# Fitting a minibinder to a tetratricopeptide repeat protein

The site on this target, a tetratricopeptide repeat protein from the Bacteroidota/Chlorobiota group, poses a problem of mixed chemistry. Its helices present methionines, isoleucines and aromatic rings close to charged and polar side chains. A binder has to cover the greasy surface without depriving those polar groups of partners.

Target sequence: MKFALLLLTAALLVSSCSEPKADADKMKQALALVDSGSYQEGLSQLEEMAKASPNDQALKVSLIAAHMKYGHFYMFNDTLSPKEKYPNALKHYRAVLKLDPNIQEAKDNAKQIEDIYAMMGRPVPEV

Starting binder: MSEEIKKIREKIKGYSPFQQAFVIDIARSFEPEDVPELIELLGDNFEKLEKIRKKSPFPALALAF

In silico complex, binder last:
Amino acid sequence: MKFALLLLTAALLVSSCSEPKADADKMKQALALVDSGSYQEGLSQLEEMAKASPNDQALKVSLIAAHMKYGHFYMFNDTLSPKEKYPNALKHYRAVLKLDPNIQEAKDNAKQIEDIYAMMGRPVPEV
Amino acid sequence: MSEEIKKIREKIKGYSPFQQAFVIDIARSFEPEDVPELIELLGDNFEKLEKIRKKSPFPALALAF
Repeated sequence: MKFALLLLTAALLVSSCSEPKADADKMKQALALVDSGSYQEGLSQLEEMAKASPNDQALKVSLIAAHMKYGHFYMFNDTLSPKEKYPNALKHYRAVLKLDPNIQEAKDNAKQIEDIYAMMGRPVPEV
Repeated sequence: MSEEIKKIREKIKGYSPFQQAFVIDIARSFEPEDVPELIELLGDNFEKLEKIRKKSPFPALALAF
């Protein structure tokens, strides 16, 4: 009985020593900002959460989703000049790859932008 | 200019979304009198356009990027 109680207490203490977790409702709010087109504000909130919870996997998924959407905003926005569109789209697709290098969509999108610069005979922007 | 852009969009519907966005950016970077030549250079695939670009003296186009 005393050893069983100590094991239960130790399990609770181990649980209380787990890595910090981001607030799910705050992540949802930040993603709603991104979905409404408030990309910088939504990303700023997610990045602030990442400082407090650097190993939270749900937060990592949220950051990936936000950067993908922001990259698409730049890439497919007909009102922006190429000098604004392509460096900024590439920046955000590369930010996805920094978070998870196995995201195939981000690899493909970044490669296509890099291939555009190669075709034009231009160096790839340093982003 | 919008009528020429409509012609380009119709010709490039088979291109990938990224290639379509790029061709439209090229077309918007051209002087209006050069756009008909671009329309004639567009082919069935993006690779043909890249070969024609290498032959054409559009160095100002590269500066737009």

All structures and binding outcomes here are predictions, unsupported by any experiment.

The binder is a helical protein of 65 residues, and every residue mentioned with a higher number belongs to the target. Binder helix 2 lies against the site, supported by helix 4, helix 5 and the chain's end. Each candidate applies script-chosen edits to the running best, initially the starting binder, and is compared with it.

## 1. D25V

Binder D25, on helix 2, rests against target P82, forms a salt bridge with K85 and hydrogen-bonds to Y86. With valine there, computed binding goes down sharply, and no reliable binding arrangement emerges. Valine is similar in size but can make neither polar interaction, which probably explains the loss.

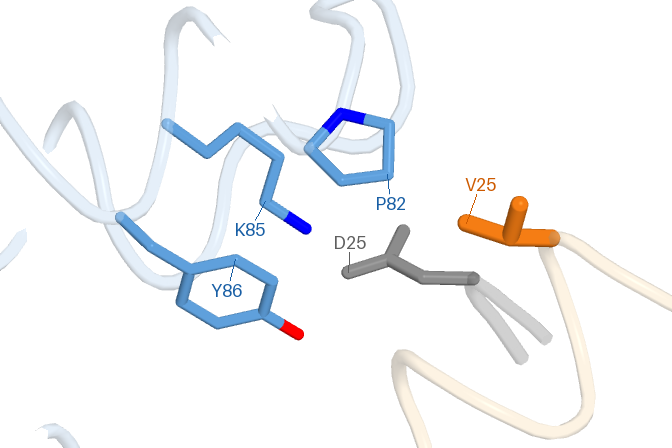
D25V is overlaid on the earlier pose, with the old side chain gray, the new one orange, and target P82, K85 and Y86 blue. Each close-up shows one of several predicted models, with close polar atoms joined by dashes; the discussion ignores those that don't recur across predictions.

## 2. F18I

Also on helix 2, binder F18 sits among target M75, F76, Y93, N109, Q112 and I113. Computed binding goes up substantially with isoleucine, and this candidate becomes the running best.

I18 keeps all those neighbors except Y93. Elsewhere, binder F22 gains target Y86, while binder L61 leaves target M120. The more compact side chain may let helix 2 settle better against the surface.

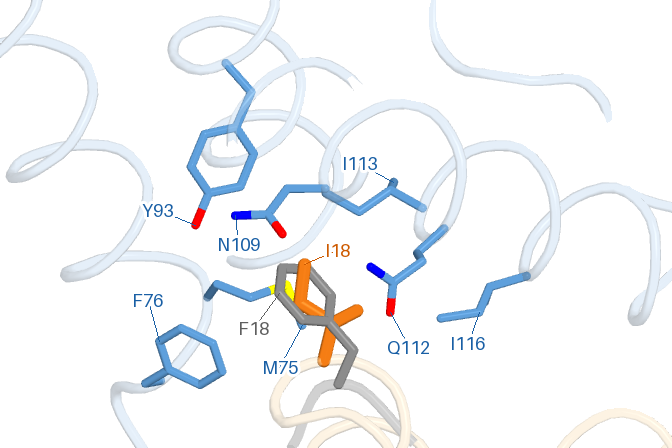
F18I is shown among target M75, F76, Y93, N109, Q112, I113 and I116.

## 3. I18F+A64S

Binder I18, in the pocket around target F76 and I113, returns to phenylalanine. A64 on helix 5, which grazes target P82 and K83, becomes serine. Computed binding goes down steeply.

F18 regains target Y93, and S64 remains marginal. Binder L61 and F65 add contacts, although L63 loses its backbone hydrogen bond to target K83. Given candidate 2, the ring is the likely culprit: touching more of the target need not mean fitting it better.

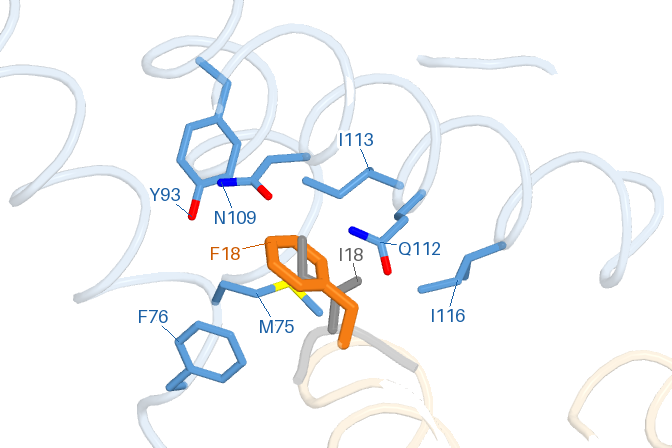
I18F appears with target M75, F76, Y93, N109, Q112, I113 and I116.

## 4. D25G+L63F

Binder D25 bonds with target K85 and Y86, while L63 on helix 5 reaches target K83 through its backbone. After both edits, computed binding goes far down and the binder's placement is uncertain. Glycine removes the carboxylate and may loosen the helix, though harm from L63F cannot be excluded.

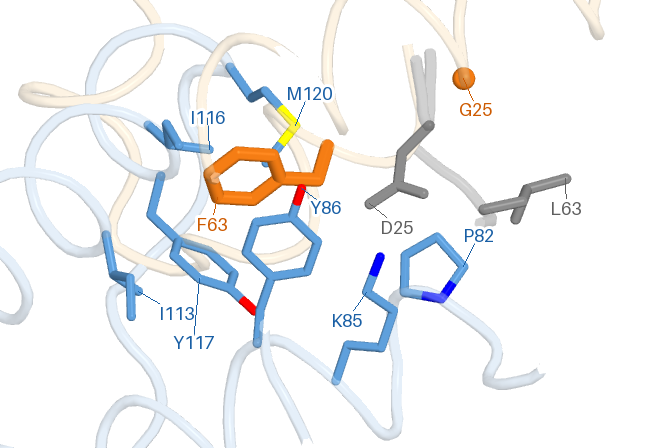
D25G+L63F is laid onto the earlier pose near target residues including P82, K85, Y86 and M120.

## 5. A64L

Leucine replaces binder A64, which only brushes target P82 and K83. Computed binding holds about level, so the edit is set aside. L64 makes a backbone-to-backbone hydrogen bond with K83, but its larger side chain apparently finds little to bury.

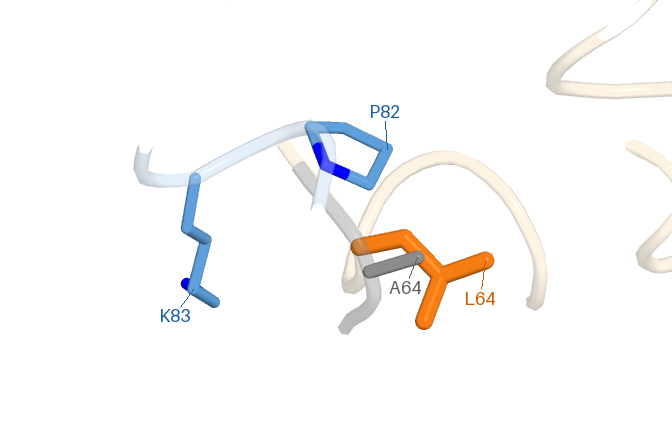
A64L is drawn beside target P82 and K83.

## 6. A21L

Binder A21 lies on helix 2, directly against target F76. Leucine here sends computed binding down sharply and leaves no dependable pose. The space probably suits a methyl group, and extra bulk could force the helix away even though the new side chain is hydrophobic.

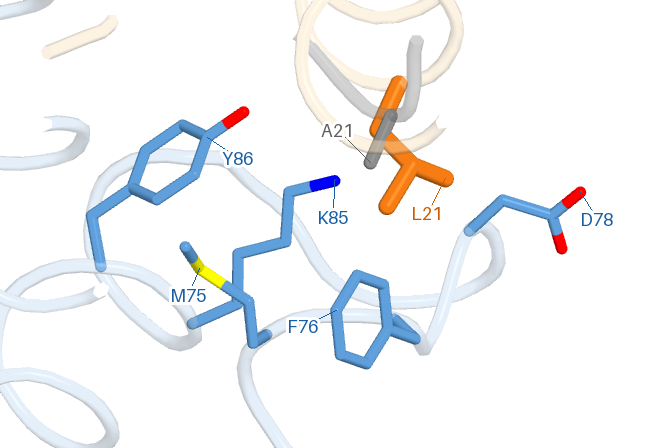
A21L is shown with target M75, F76, D78, K85 and Y86.

## 7. R28H+E50F

In the running best, binder R28 on helix 2 lies against target D78 in a salt bridge, and E50 on helix 4 skims target M119. Computed binding is essentially unchanged, and neither edit is kept.

H28 has no stable contact, while F50 leans on M119. Either both changes matter little, or the added packing offsets the lost ion pair.

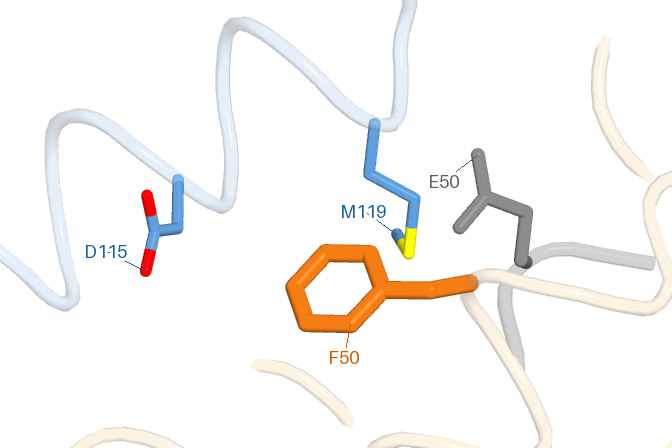
E50F appears next to target D115 and M119.

## 8. D25Q+A64R

Glutamine replaces binder D25, the partner of target K85 and Y86, and arginine replaces A64 at the fringe of target P82 and K83. Computed binding goes down heavily.

The complex cannot be modelled with confidence. Glutamine can hydrogen-bond, but it is longer than aspartate and uncharged, so it may be a poor substitute. Arginine near K83 could also add repulsion.

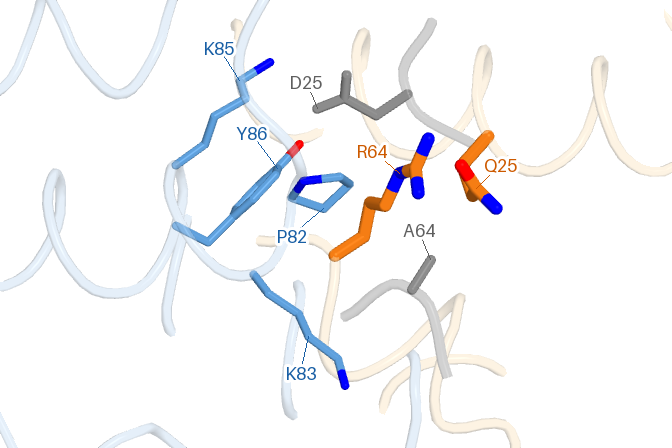
D25Q+A64R is superimposed on the earlier pose with target P82, K83, K85 and Y86.

## 9. E50Q

This edit neutralizes binder E50, which hardly reaches target M119. Computed binding stays about where it was, and the running best stands. Q50 now rests on M119, suggesting that neither the charge nor a little more contact counts for much here.

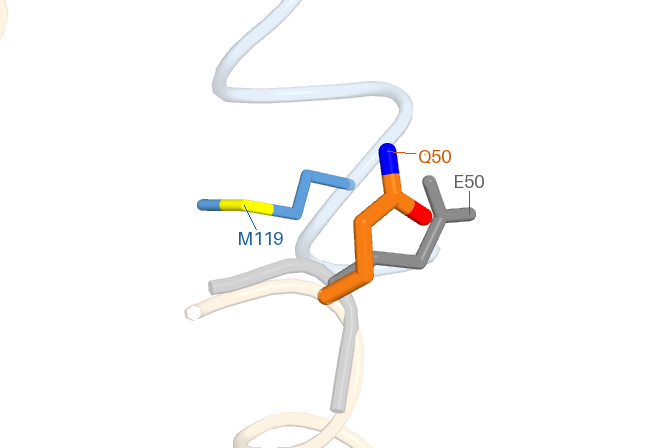
E50Q is drawn with target M119.

## 10. I18M

Binder I18, nestled against target M75, F76, N109, Q112 and I113, becomes methionine. Computed binding goes down.

M18 touches the same residues and binder E50 gains target M119, but binder S16 loses its hydrogen bond to target Q112. Flexible methionine may position this end of the helix less precisely than isoleucine does.

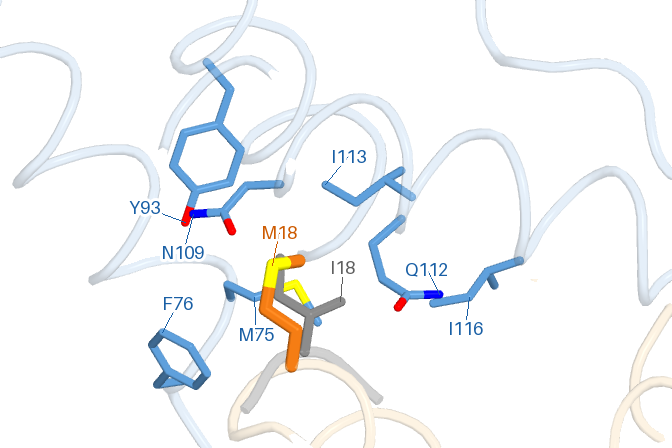
I18M is shown among target M75, F76, Y93, N109, Q112, I113 and I116.

## 11. A21D+R28E

Acidic residues replace binder A21, which meets target F76, and R28, which pairs with target D78. Computed binding goes down by a wide margin, with no trustworthy pose.

Either edit could be responsible. D21 would press a charge against an aromatic ring in an apparently tight space, and E28 would face the like charge of D78.

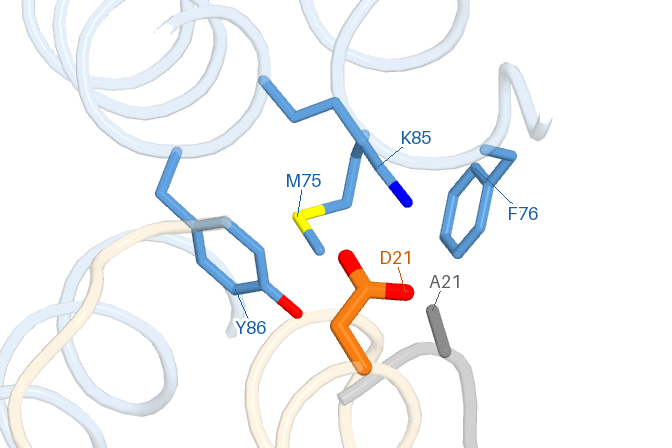
A21D is overlaid on the earlier pose beside target M75, F76, K85 and Y86.

## 12. L49A+E50R

Both positions lie on binder helix 4, where L49 contacts target M119 and E50 only grazes it. Together the edits bring computed binding down.

A49 touches target D115 and M119, while R50 scarcely reaches D115. Binder N45 and S56 gain contacts with target M119 and M120 respectively, and the backbone bond from binder L63 to target K83 disappears. The binder appears to shift into a less favorable seat, though neither edit can be singled out.

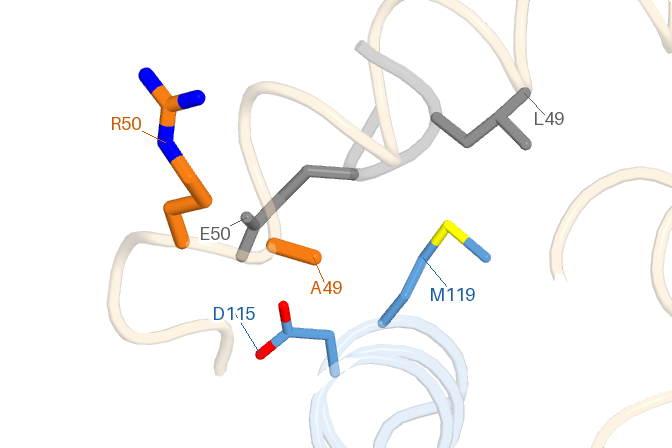
L49A+E50R appears near target D115 and M119, with the old binder laid onto the new pose.

## 13. I18L

Binder I18, in the pocket lined by target M75, F76 and I113, is exchanged for its isomer. Computed binding goes down sharply, and the prediction settles on no convincing placement.

Size and hydrophobicity hardly change, so shape is the likely cause. Isoleucine branches at the first side-chain carbon, a feature that leucine, methionine and phenylalanine all lack.

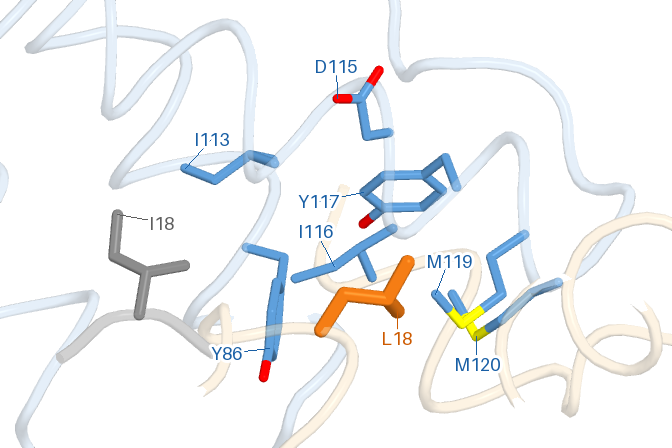
I18L is laid onto the earlier pose, with target residues including Y86, I113, I116 and M120.

## 14. S16T+L63E

Binder S16, in the loop before helix 2, hydrogen-bonds to target Q112, and the backbone of binder L63 bonds to target K83. There is no appreciable change in computed binding, and the edits are not carried forward.

T16 preserves its bond and adds packing against Q112. E63 keeps the backbone bond and forms a salt bridge with target R122. Such a pair may gain little because both charges must give up some contact with water.

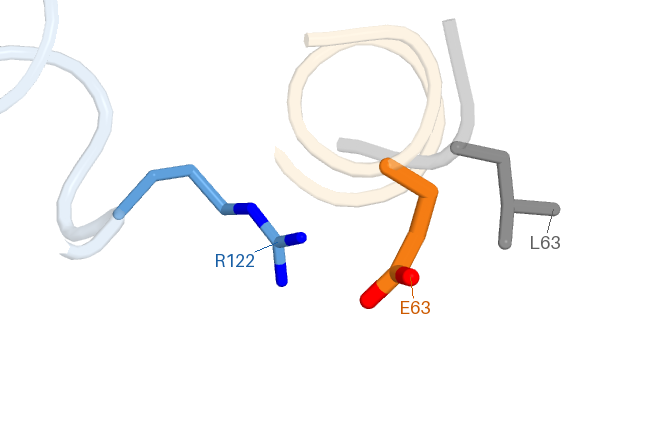
L63E is shown with target R122.

## 15. K55I+A64L

Binder K55 sits in a loop with no lasting target contact, and A64 lightly touches target P82 and K83. Computed binding goes up, and both edits join F18I in the running best.

I55 stays off the target and L64 remains peripheral. Binder F65 gains target Y117, while binder I18 loses target Q112 and binder L63 loses its bond to target K83. These contacts do not clearly explain the gain. A64L alone was neutral, which points to K55I or to the combination, perhaps acting through the binder's own conformation.

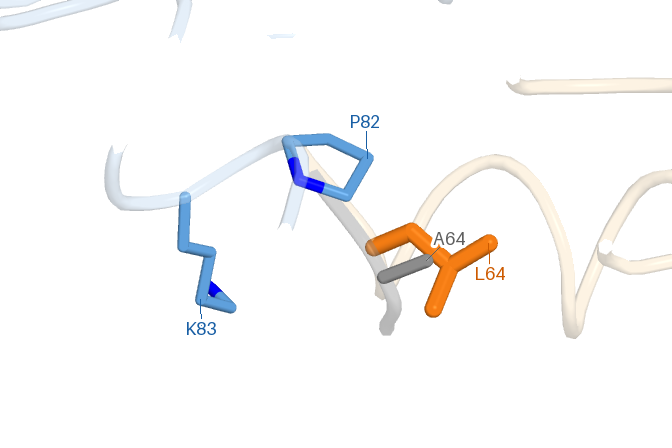
A64L appears alongside target P82 and K83.

## 16. I52L+L63E

Binder I52 on helix 4 lies against target M119, and L63 now only skims target K83. With this pair of edits, computed binding goes down.

L52 loses steady contact with the target, while E63 makes a backbone bond to K83 and a salt bridge with target R122. Binder R53 and A62 gain contacts, but F65 leaves target Y117. Since L63E was tolerated in candidate 14, lost hydrophobic packing is a plausible cause, although the backgrounds differ and neither edit is isolated.

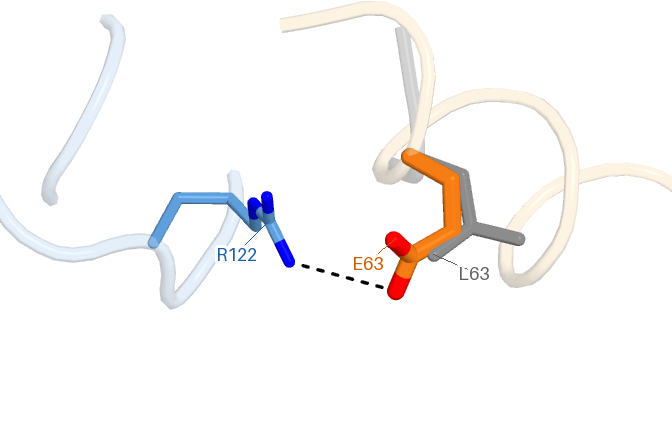
L63E is drawn beside target R122.

## 17. I18F+F22P

On helix 2, binder I18 contacts target M75, F76, N109 and I113, while binder F22 covers target Y86, I116, M119 and M120. Computed binding goes down drastically, and no reliable complex is predicted.

Phenylalanine has already fared poorly at position 18. Proline probably compounds this by removing a broad aromatic surface and interrupting the helix's backbone hydrogen bonds.

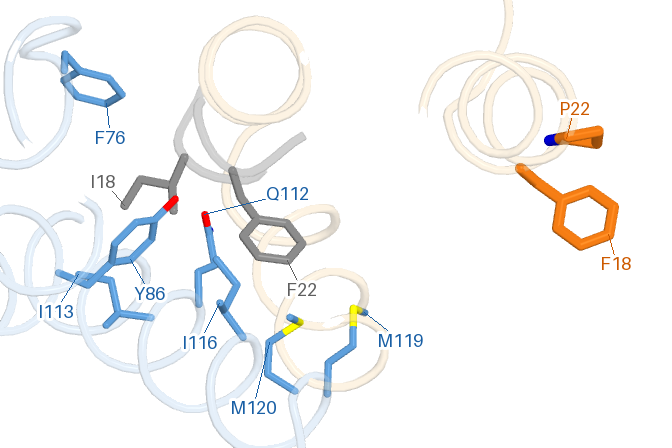
I18F+F22P is superimposed on the earlier pose with target F76, Y86, Q112, I113, I116, M119 and M120.

## The resulting design and what the target wants

The overall best is candidate 15, which carries F18I+K55I+A64L. Its computed binding is far above that of the starting binder, and its interface is predicted with confidence.

Final binder: MSEEIKKIREKIKGYSPIQQAFVIDIARSFEPEDVPELIELLGDNFEKLEKIRKISPFPALALLF

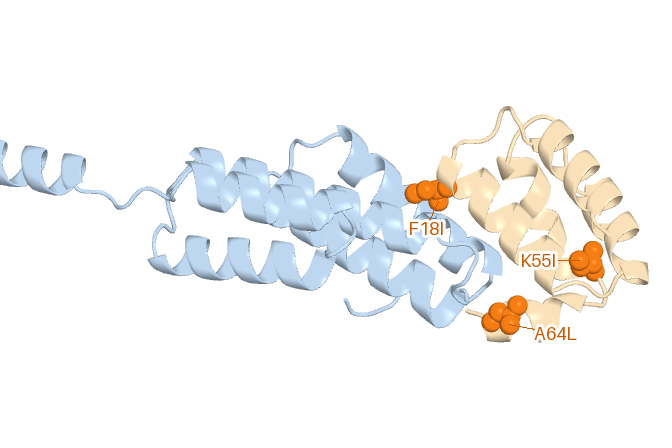
The whole final complex shows the target in pale blue and the binder in pale orange, with side chains that differ from the start as orange spheres.

The predictions favor an interface built on binder helix 2. Position 18 does best with isoleucine against target M75, F76 and I113, and position 21 with a small alanine against F76. Position 25 favors aspartate, paired with target K85 and Y86. Binder F22 supplies a broad hydrophobic face over target I116, M119 and M120, although it was never edited alone.

Around this core, binder F46, L49 and I52 gather at target M119, while binder F58 and F65 cover target M120. Keeping this nonpolar rim looks advisable, with the caveat that only positions 49 and 52 were edited, each alongside another change. Binder I55 and L64 are favored as a pair, and position 50 tolerates some variety.

The predictions argue against other hydrophobic shapes at binder position 18 (phenylalanine, leucine or methionine), bulk at 21 and loss of the carboxylate at 25, and probably against charge at 21 or proline at 22. Candidates that add a salt bridge at the edge show no computed gain, so the fit of the central side chains deserves attention first.